The starting design was a 69-residue, two-helix minibinder, modelled against a host attachment protein from Caulobacteraceae.

Target: MVSPGKALFLITDGGRARLVERRNDPPRYVTFEEIDGAARLKTLREELRASPPARSFSSMTPARAAVGREDYVRPAKEAFIGEVADRAAEVCRLRGLEGVVIAAPARLIGPLRARLEGRARLAGAIRKDLTKAPDSTLGAWLDETRFNP

Starting design: HSAEEERLKYQIVSVIFEIIALKKRLKELKEQGKDSGAAQAEVRRQLREKRQELIRLKQQLAEVKAENQ

This is the structural model for those sequences.
Amino acid sequence: MVSPGKALFLITDGGRARLVERRNDPPRYVTFEEIDGAARLKTLREELRASPPARSFSSMTPARAAVGREDYVRPAKEAFIGEVADRAAEVCRLRGLEGVVIAAPARLIGPLRARLEGRARLAGAIRKDLTKAPDSTLGAWLDETRFNP
Amino acid sequence: HSAEEERLKYQIVSVIFEIIALKKRLKELKEQGKDSGAAQAEVRRQLREKRQELIRLKQQLAEVKAENQ
């Protein structure tokens, strides 16, 4: 069992993610890193648009223009889940934490668990979207994993 | 859409997010100042490689889409 003081909390709804650690003296949860999936999708579209030679392609091939207009939303959302899990595992290692607790909607628990396998110890899972919860309110949810027998 | 198109779309997304991460790394290195010059050069080299890969993947997707029409 990993105590909350030795766990990294990954909070995500699939569009945003927060990395949270429990601090001592006084006991509190602190969000120290955020990852914005919507901003990543916007940047993805900008990078596609800036990729050379976009302007010369528009005069040459309709198929190349269609690639620029292609909908990448689903692939981008799936890539986001993998990336936030990978980042959580990396930060867990860099900070010397013993495991990751994930908090997310139920549909994301499986994908997050699968991505963390072999990269970090899964210390717990909370089937709740806490992405909008202020740091000060997280204890009511994150301390719950300590009560579970 | 064909399995090949879906595979290429996922590869394109993966490469773009690598580009985004490298750009973030370059920004962080610039904020560290002079002592990061060699690291900046390495990140810039990786960015060029990934941007070339993106161009290749976009061309491949366009070719597959044209074949499936």
């Amino acid at each position: 069992m990993v105590s909350p003081g030795k766990a990294l909390f990954l909070i995500t709804d699939g569009g945003r993610a927060r990395l949270v650690e429990r601090r001592n003296d006084p006991p509190r949860y602190v969000t120290f890193e955020e990852i914005d999936g919507a901003a990543r999708l916007k940047t993805l579209r900008e990078e596609l648009r800036a990729s050379p030679p976009a302007r010369s392609f528009s005069s040459m091939t309709p198929a190349r223009a269609a690639v620029g207009r292609e909908d990448y939303v689903r692939p981008a959302k799936e890539a986001f889940i993998g990336e936030v899990a990978d980042r959580a595992a990396e930060v867990c290692r860099l900070r010397g934490l013993e495991g990751v607790v994930i908090a997310a909607p139920a549909r994301l628990i499986g994908p997050l668990r699968a991505r963390l396998e072999g990269r970090a110890r899964l210390a717990g899972a909370i089937r709740k979207d806490l992405t909008k919860a202020p740091d000060s309110t997280l204890g009511a949810w994150l301390d719950e994993t300590r009560f579970n027998p | 859409h064909s399995a090949e198109e879906e595979r290429l779309k996922y590869q394109i997304v993966s490469v773009i997010f690598e580009i985004i991460a490298l750009k973030k790394r370059l920004k962080e290195l610039k904020e560290q100042g002079k002592d990061s010059g060699a690291a900046q050069a390495e990140v810039r080299r990786q960015l060029r490689e990934k941007r070339q890969e993106l161009i290749r993947l976009k061309q491949q997707l366009a070719e597959v889409k044209a074949e499936n029409q």

No experimental measurements were used, so all structures and binding effects here are computational predictions.

The binder's first helix laid Val13, Ile16 and Phe17 across a largely nonpolar patch that included the target's Leu44, Leu48, Tyr72, Pro75, Ala76 and Ala79. Its second helix ran past the target's Ser51 and Pro52, and binder Lys23 and Arg51 formed salt bridges with target Glu47. Each trial altered the parent sequence, meaning the best design so far, and its substitutions were dropped unless described as kept.

Trial 1 introduced Lys23Glu, Leu61Glu and Ala66Pro, and predicted binding was weaker. No reliable complex emerged, so the explanation is inferred from the old contacts. Glu23 would face the like-charged target Glu47, Glu61 put charge where leucine had met target Val67, and proline tends to disrupt helices.

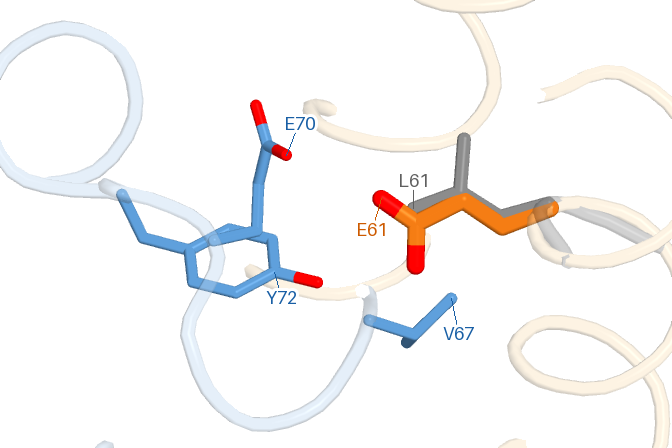
Leu61Glu laid onto the parent's pose near target Val67, Glu70 and Tyr72, with the old side chain gray, the new one orange and target residues blue. Only one of the repeated predictions is pictured each time, with dashes for its possible hydrogen bonds; the description keeps to bonds found in a majority of the models.

With Lys9His, Tyr10Glu and Lys23Glu in trial 2, predicted affinity fell, again without a dependable pose. Lys9 had paired with target Glu70, and Tyr10 had hydrogen-bonded to target Glu78. Removing lysines and adding glutamates probably suited these acidic neighbours poorly.

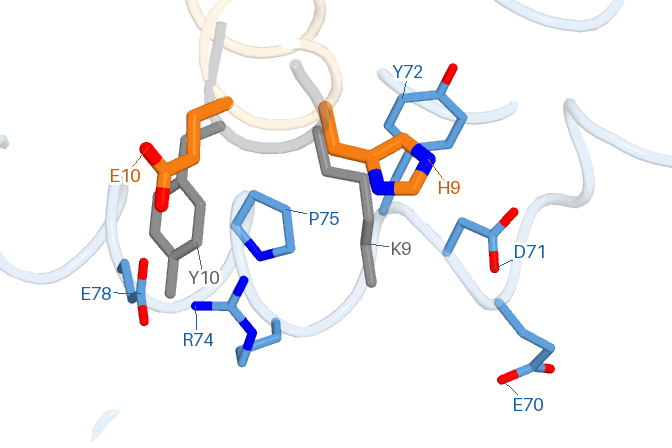
Lys9His and Tyr10Glu near target Glu70, Tyr72 and Glu78.

Trial 3 combined Tyr10Arg, Phe17Ile and Ile19Pro, which weakened predicted binding and left the binder's placement uncertain. The aromatic rings had rested on target Pro75 and Ala79, among others. Proline, lacking a backbone NH, may also have distorted the first helix.

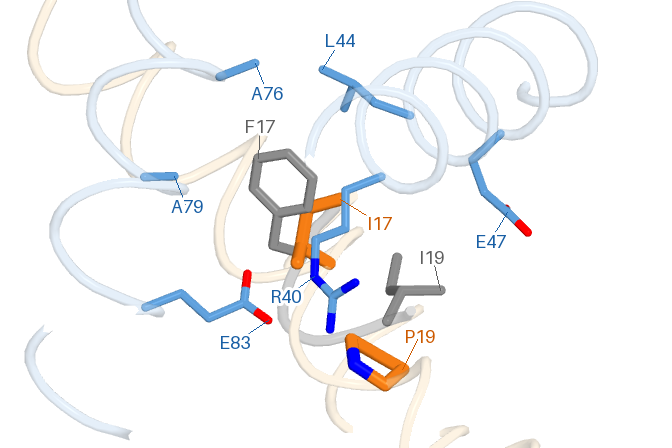
Phe17Ile and Ile19Pro near target Arg40, Glu47 and Ala79.

In trial 4, His1Arg, Ile20Ser and Ala21Ser raised predicted affinity, and all were kept. Ile20 had simply leaned on target Thr43, whereas Ser20 also hydrogen-bonded to it and touched target Arg40. Ser21 added a hydrogen bond to that arginine, while Arg1 made no lasting contact. Small hydroxyl groups seemed to suit this polar edge, although the binder also shifted, with Lys23 now pairing with target Glu46.

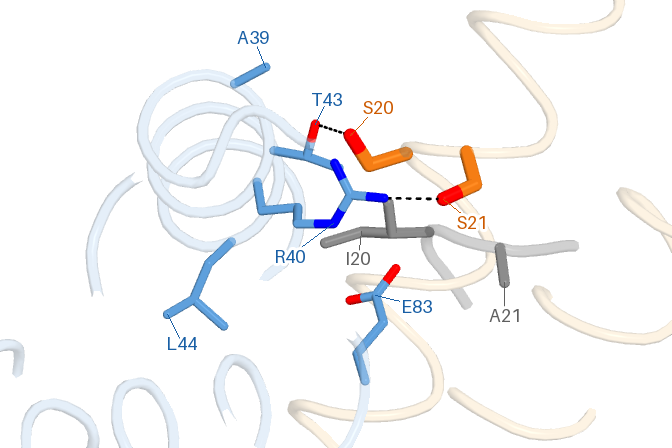
Ile20Ser and Ala21Ser near target Arg40 and Thr43.

Predicted binding was weaker after Phe17His, Lys23Leu and Leu54Ile in trial 5. Phe17 had reached the target's Arg40, Ala76, Ala79 and Phe80, but the smaller, more polar histidine retained only Arg40 and Ala79. Leu23 could not pair with target Glu46, and Ile54 only grazed target Glu47, where leucine had packed.

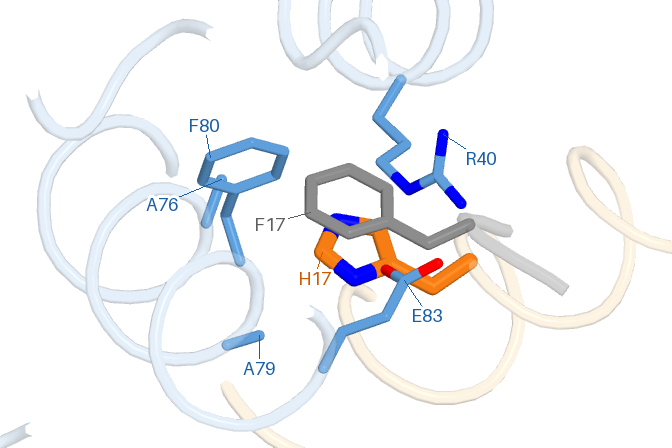
Phe17His near target Arg40, Ala76, Ala79 and Phe80.

Trial 6 tried Phe17His with Lys58Leu and Lys65Glu, and predicted affinity was essentially unchanged. In a shifted pose, His17 touched only target Arg40, and Leu58 traded lysine's hydrogen bonds for contact with target Tyr72. New salt bridges, including binder Glu65 to target Arg74 and binder Glu6 to target Arg115, may have offset the losses.

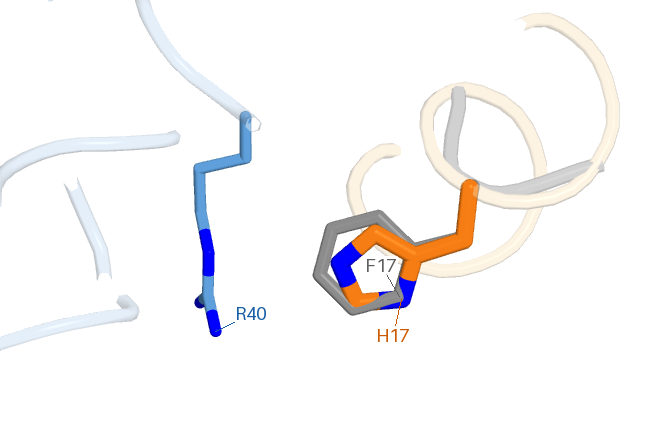
Phe17His beside target Arg40, with the old binder laid onto the new pose.

Glu6Met, Val13Tyr and Ile16Trp made predicted binding far weaker in trial 7, and no credible pose was found. Glu6 had been peripheral, but Val13 and Ile16 had sat directly against the target's helices. Large rings probably could not fit there.

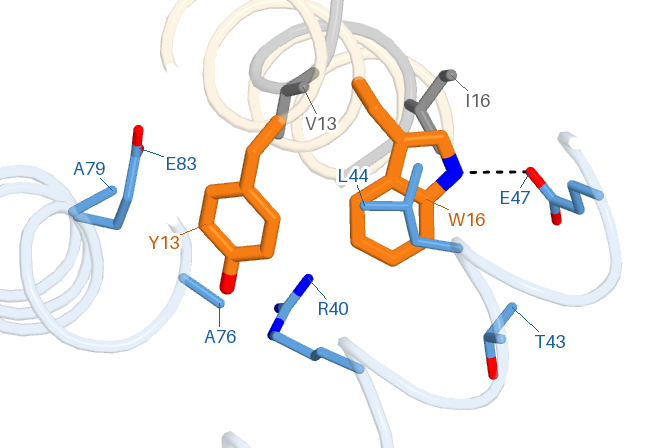
Val13Tyr and Ile16Trp near target Leu44, Ala76 and Ala79.

Trial 8 brought Arg1His, Ala3Pro and Phe17Met, and predicted affinity fell. Binder positions 1 and 3 stayed clear of the target. Flexible Met17 lay against target Arg40 and Thr43, abandoning the nonpolar residues that the ring had covered. As the binder moved, Ser20 lost its hydrogen bond to target Thr43.

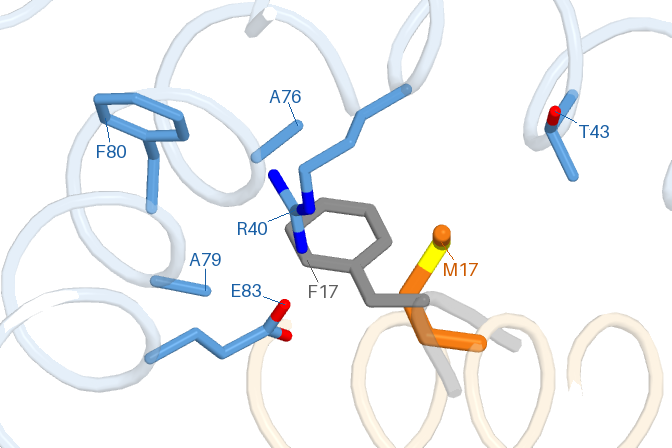
Phe17Met near target Arg40, Thr43 and Phe80.

Arg1His and Phe17Met returned with Lys9Ile in trial 9, and predicted binding was again weaker. In the altered pose, His1 hydrogen-bonded to target Glu70 and Ile9 preserved lysine's packing, but Met17 held only target Arg40. Losing the ring was a plausible shared cause in both trials.

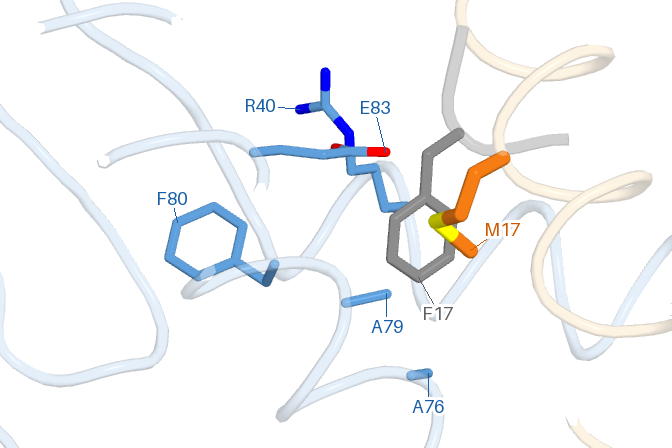
Phe17Met near target Arg40, Ala76, Ala79 and Phe80.

Trial 10, with Lys9Gln, Arg51Leu and Leu54Trp, lowered predicted affinity. Gln9 gained a hydrogen bond to target Glu70 but left target Tyr72, and uncharged Leu51 gave up the salt bridge to target Glu47. Bulky Trp54 reached target Leu48 and Ser51, perhaps contributing to a shift that pulled Phe17 off target Ala76.

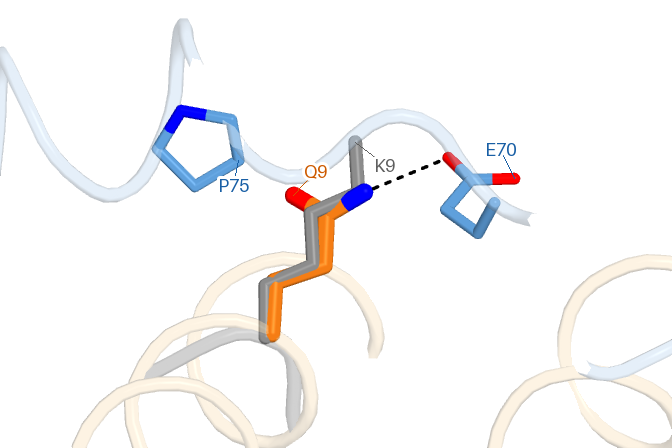
Lys9Gln near target Glu70 and Pro75, with the old binder laid onto the new pose.

Predicted affinity fell sharply with Tyr10Gln, Lys24Arg and Arg51Lys in trial 11. The binder moved, and Gln10 touched target Pro75 instead of Glu78 and Ala79. Arg24 came near the target's Arg40 and Arg87, where repulsion was likely. Lys51 lost contact with target Glu47, suggesting that positive charge alone did not secure that pairing.

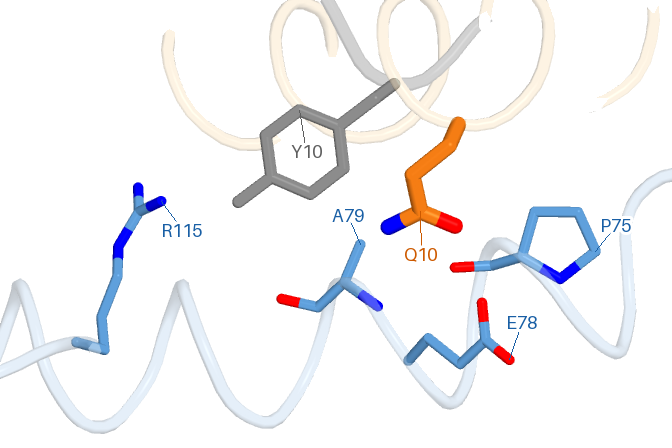
Tyr10Gln near target Pro75, Glu78 and Ala79.

In trial 12, Ile12Phe, Ile16Ser and Phe17Leu gave weaker predicted binding. Phe12 spread beyond target Tyr72 onto Leu44, Glu47 and Leu48, ground that Ile16 had covered. Little Ser16 retained only target Leu44, and Leu17 missed target Ala76 and Phe80. The added ring apparently could not compensate.

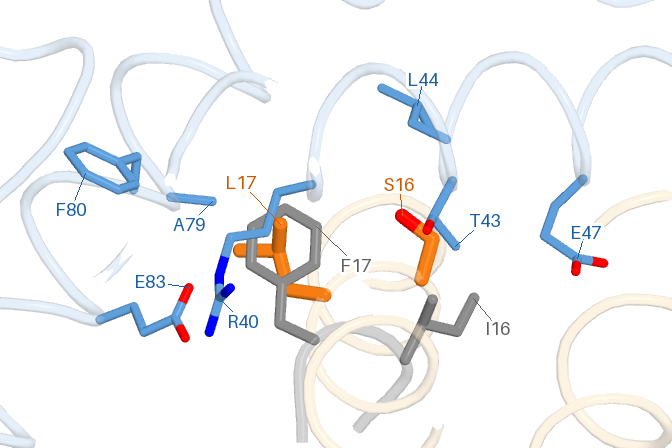
Ile16Ser and Phe17Leu near target Leu44, Glu47 and Phe80.

Trial 13 made Lys9Ile, Ile12Val and Arg51His; predicted binding was stronger, and this became the parent sequence. Ile9 covered target Tyr72 and Pro75 as lysine had, perhaps profiting from being uncharged, and Val12 stayed on target Tyr72. His51 replaced the salt bridge to target Glu47 with a hydrogen bond, while Tyr10 regained its hydrogen bond to target Glu78. These modest differences did not clearly explain the gain.

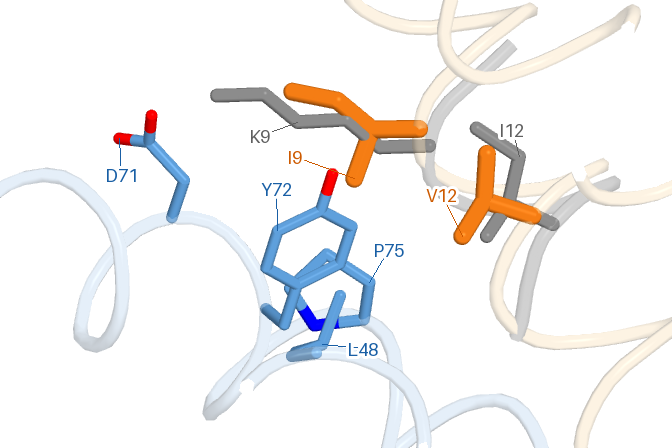
Lys9Ile and Ile12Val near target Tyr72 and Pro75.

Phe17Arg, Ser21Leu and His51Asn caused a large fall in predicted affinity in trial 14. In a displaced pose, Arg17 paired with target Glu83 but deserted the nonpolar patch and crowded the like-charged target Arg40. Leu21 lost serine's hydrogen bond to that arginine, and Asn51 no longer reached target Glu47.

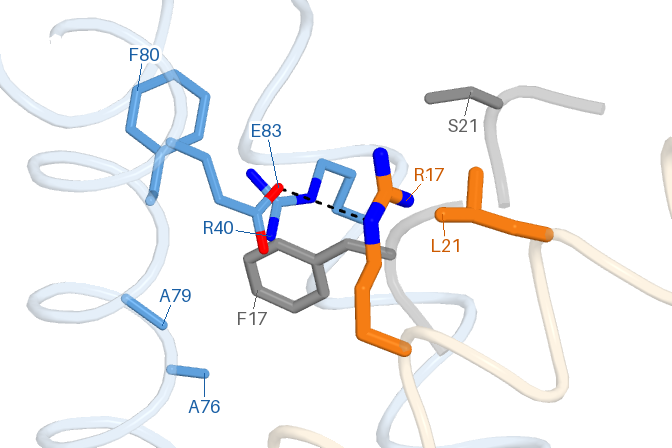
Phe17Arg and Ser21Leu near target Arg40, Phe80 and Glu83.

Trial 15 tested Val13Asn, Ile19Asn and Lys65Arg, and predicted binding was much weaker, with no trustworthy pose. Ile19 had only brushed the target, and Lys65 had paired with target Asp71. Val13 had nestled against target Tyr72, Pro75 and Ala76, where burying a polar amide was probably costly.

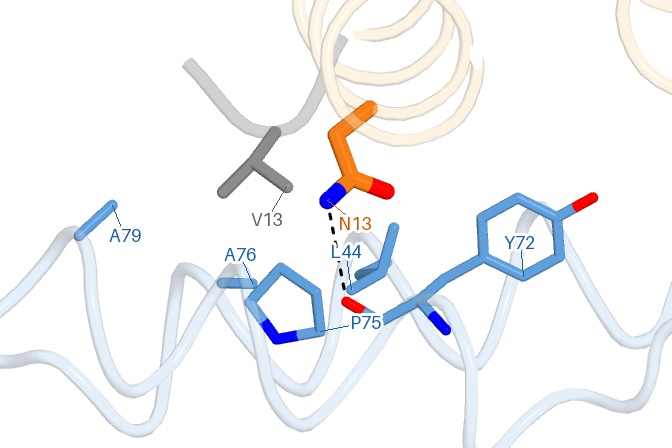
Val13Asn near target Tyr72, Pro75 and Ala76.

With His51Arg, Lys58Arg and Gln59Thr in trial 16, predicted affinity rose, and all were carried forward. Arg51 restored the salt bridge to target Glu47. Lys58 had bonded to that residue's backbone, whereas Arg58 hydrogen-bonded to the backbone of target Leu48 and Ser51 and lay along Pro52 and Pro53. Arginine's broad, flat tip can bridge carbonyls, which may have suited this helix end. Thr59 just skimmed the target's loop, and binder Leu61 settled onto target Val67 and Tyr72.

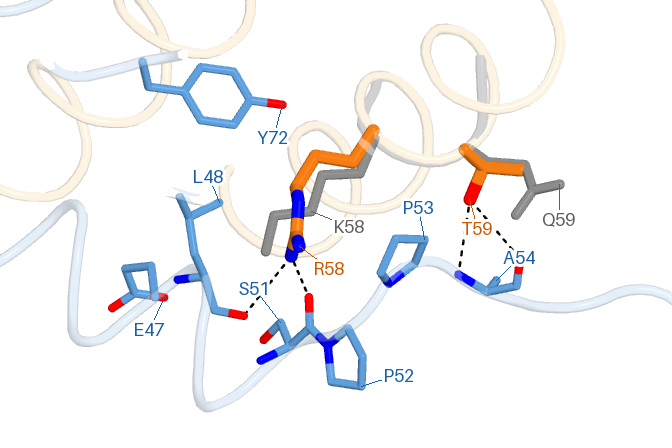
Lys58Arg and Gln59Thr near target Leu48, Ser51, Pro52 and Pro53, with the old binder laid onto the new pose.

Trial 17 introduced Lys23Leu, Lys34Gly and Gln52Glu, and predicted affinity held about level. Binder positions 34 and 52 had no lasting target contact before or after. Leu23 gave up the salt bridge to target Glu46, suggesting that this pairing contributed little.

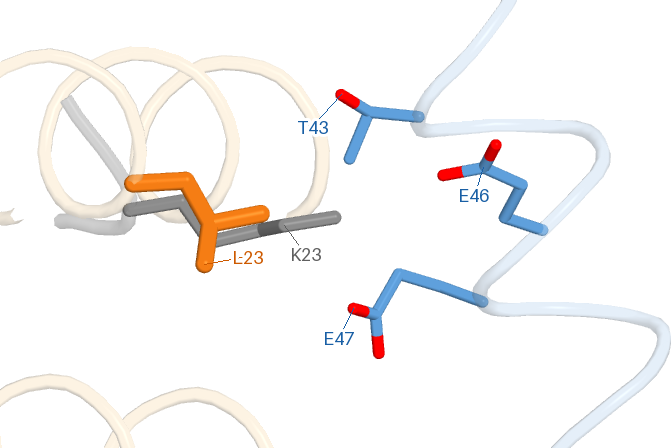
Lys23Leu near target Thr43, Glu46 and Glu47.

The best design overall came from trial 16, with a confidently modelled interface and far stronger predicted binding than the start. It carried His1Arg, Lys9Ile, Ile12Val, Ile20Ser, Ala21Ser, Lys58Arg and Gln59Thr.

Final design: RSAEEERLIYQVVSVIFEISSLKKRLKELKEQGKDSGAAQAEVRRQLREKRQELIRLRTQLAEVKAENQ

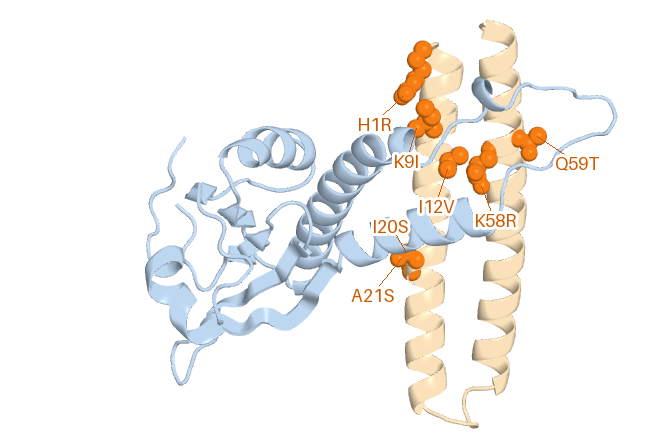
The final complex, with the target pale blue, the binder pale orange and side chains that differ from the start as orange spheres.

Because substitutions always came in groups, the preferences at single positions remain inferences. The predictions favored a nonpolar core on the binder's first helix: compact Ile9, Val12 and Val13 around target Tyr72 and Pro75, Ile16 against target Leu44, and Phe17 spanning target Arg40, Ala76, Ala79 and Phe80. Around it, they favored Tyr10 bonding to target Glu78 and small hydroxyl side chains at binder positions 20 and 21, beside target Thr43 and Arg40. On the second helix, they favored a residue at 51 able to bond to target Glu47, arginine at 58 against the target's backbone, and leucine at 61.

The changes to avoid, on these predictions, were bulky or polar residues at binder positions 13 and 16, replacement of Phe17, prolines within the contacting helices, acids facing target Glu47 or Glu78, and extra positive charge beside target Arg40.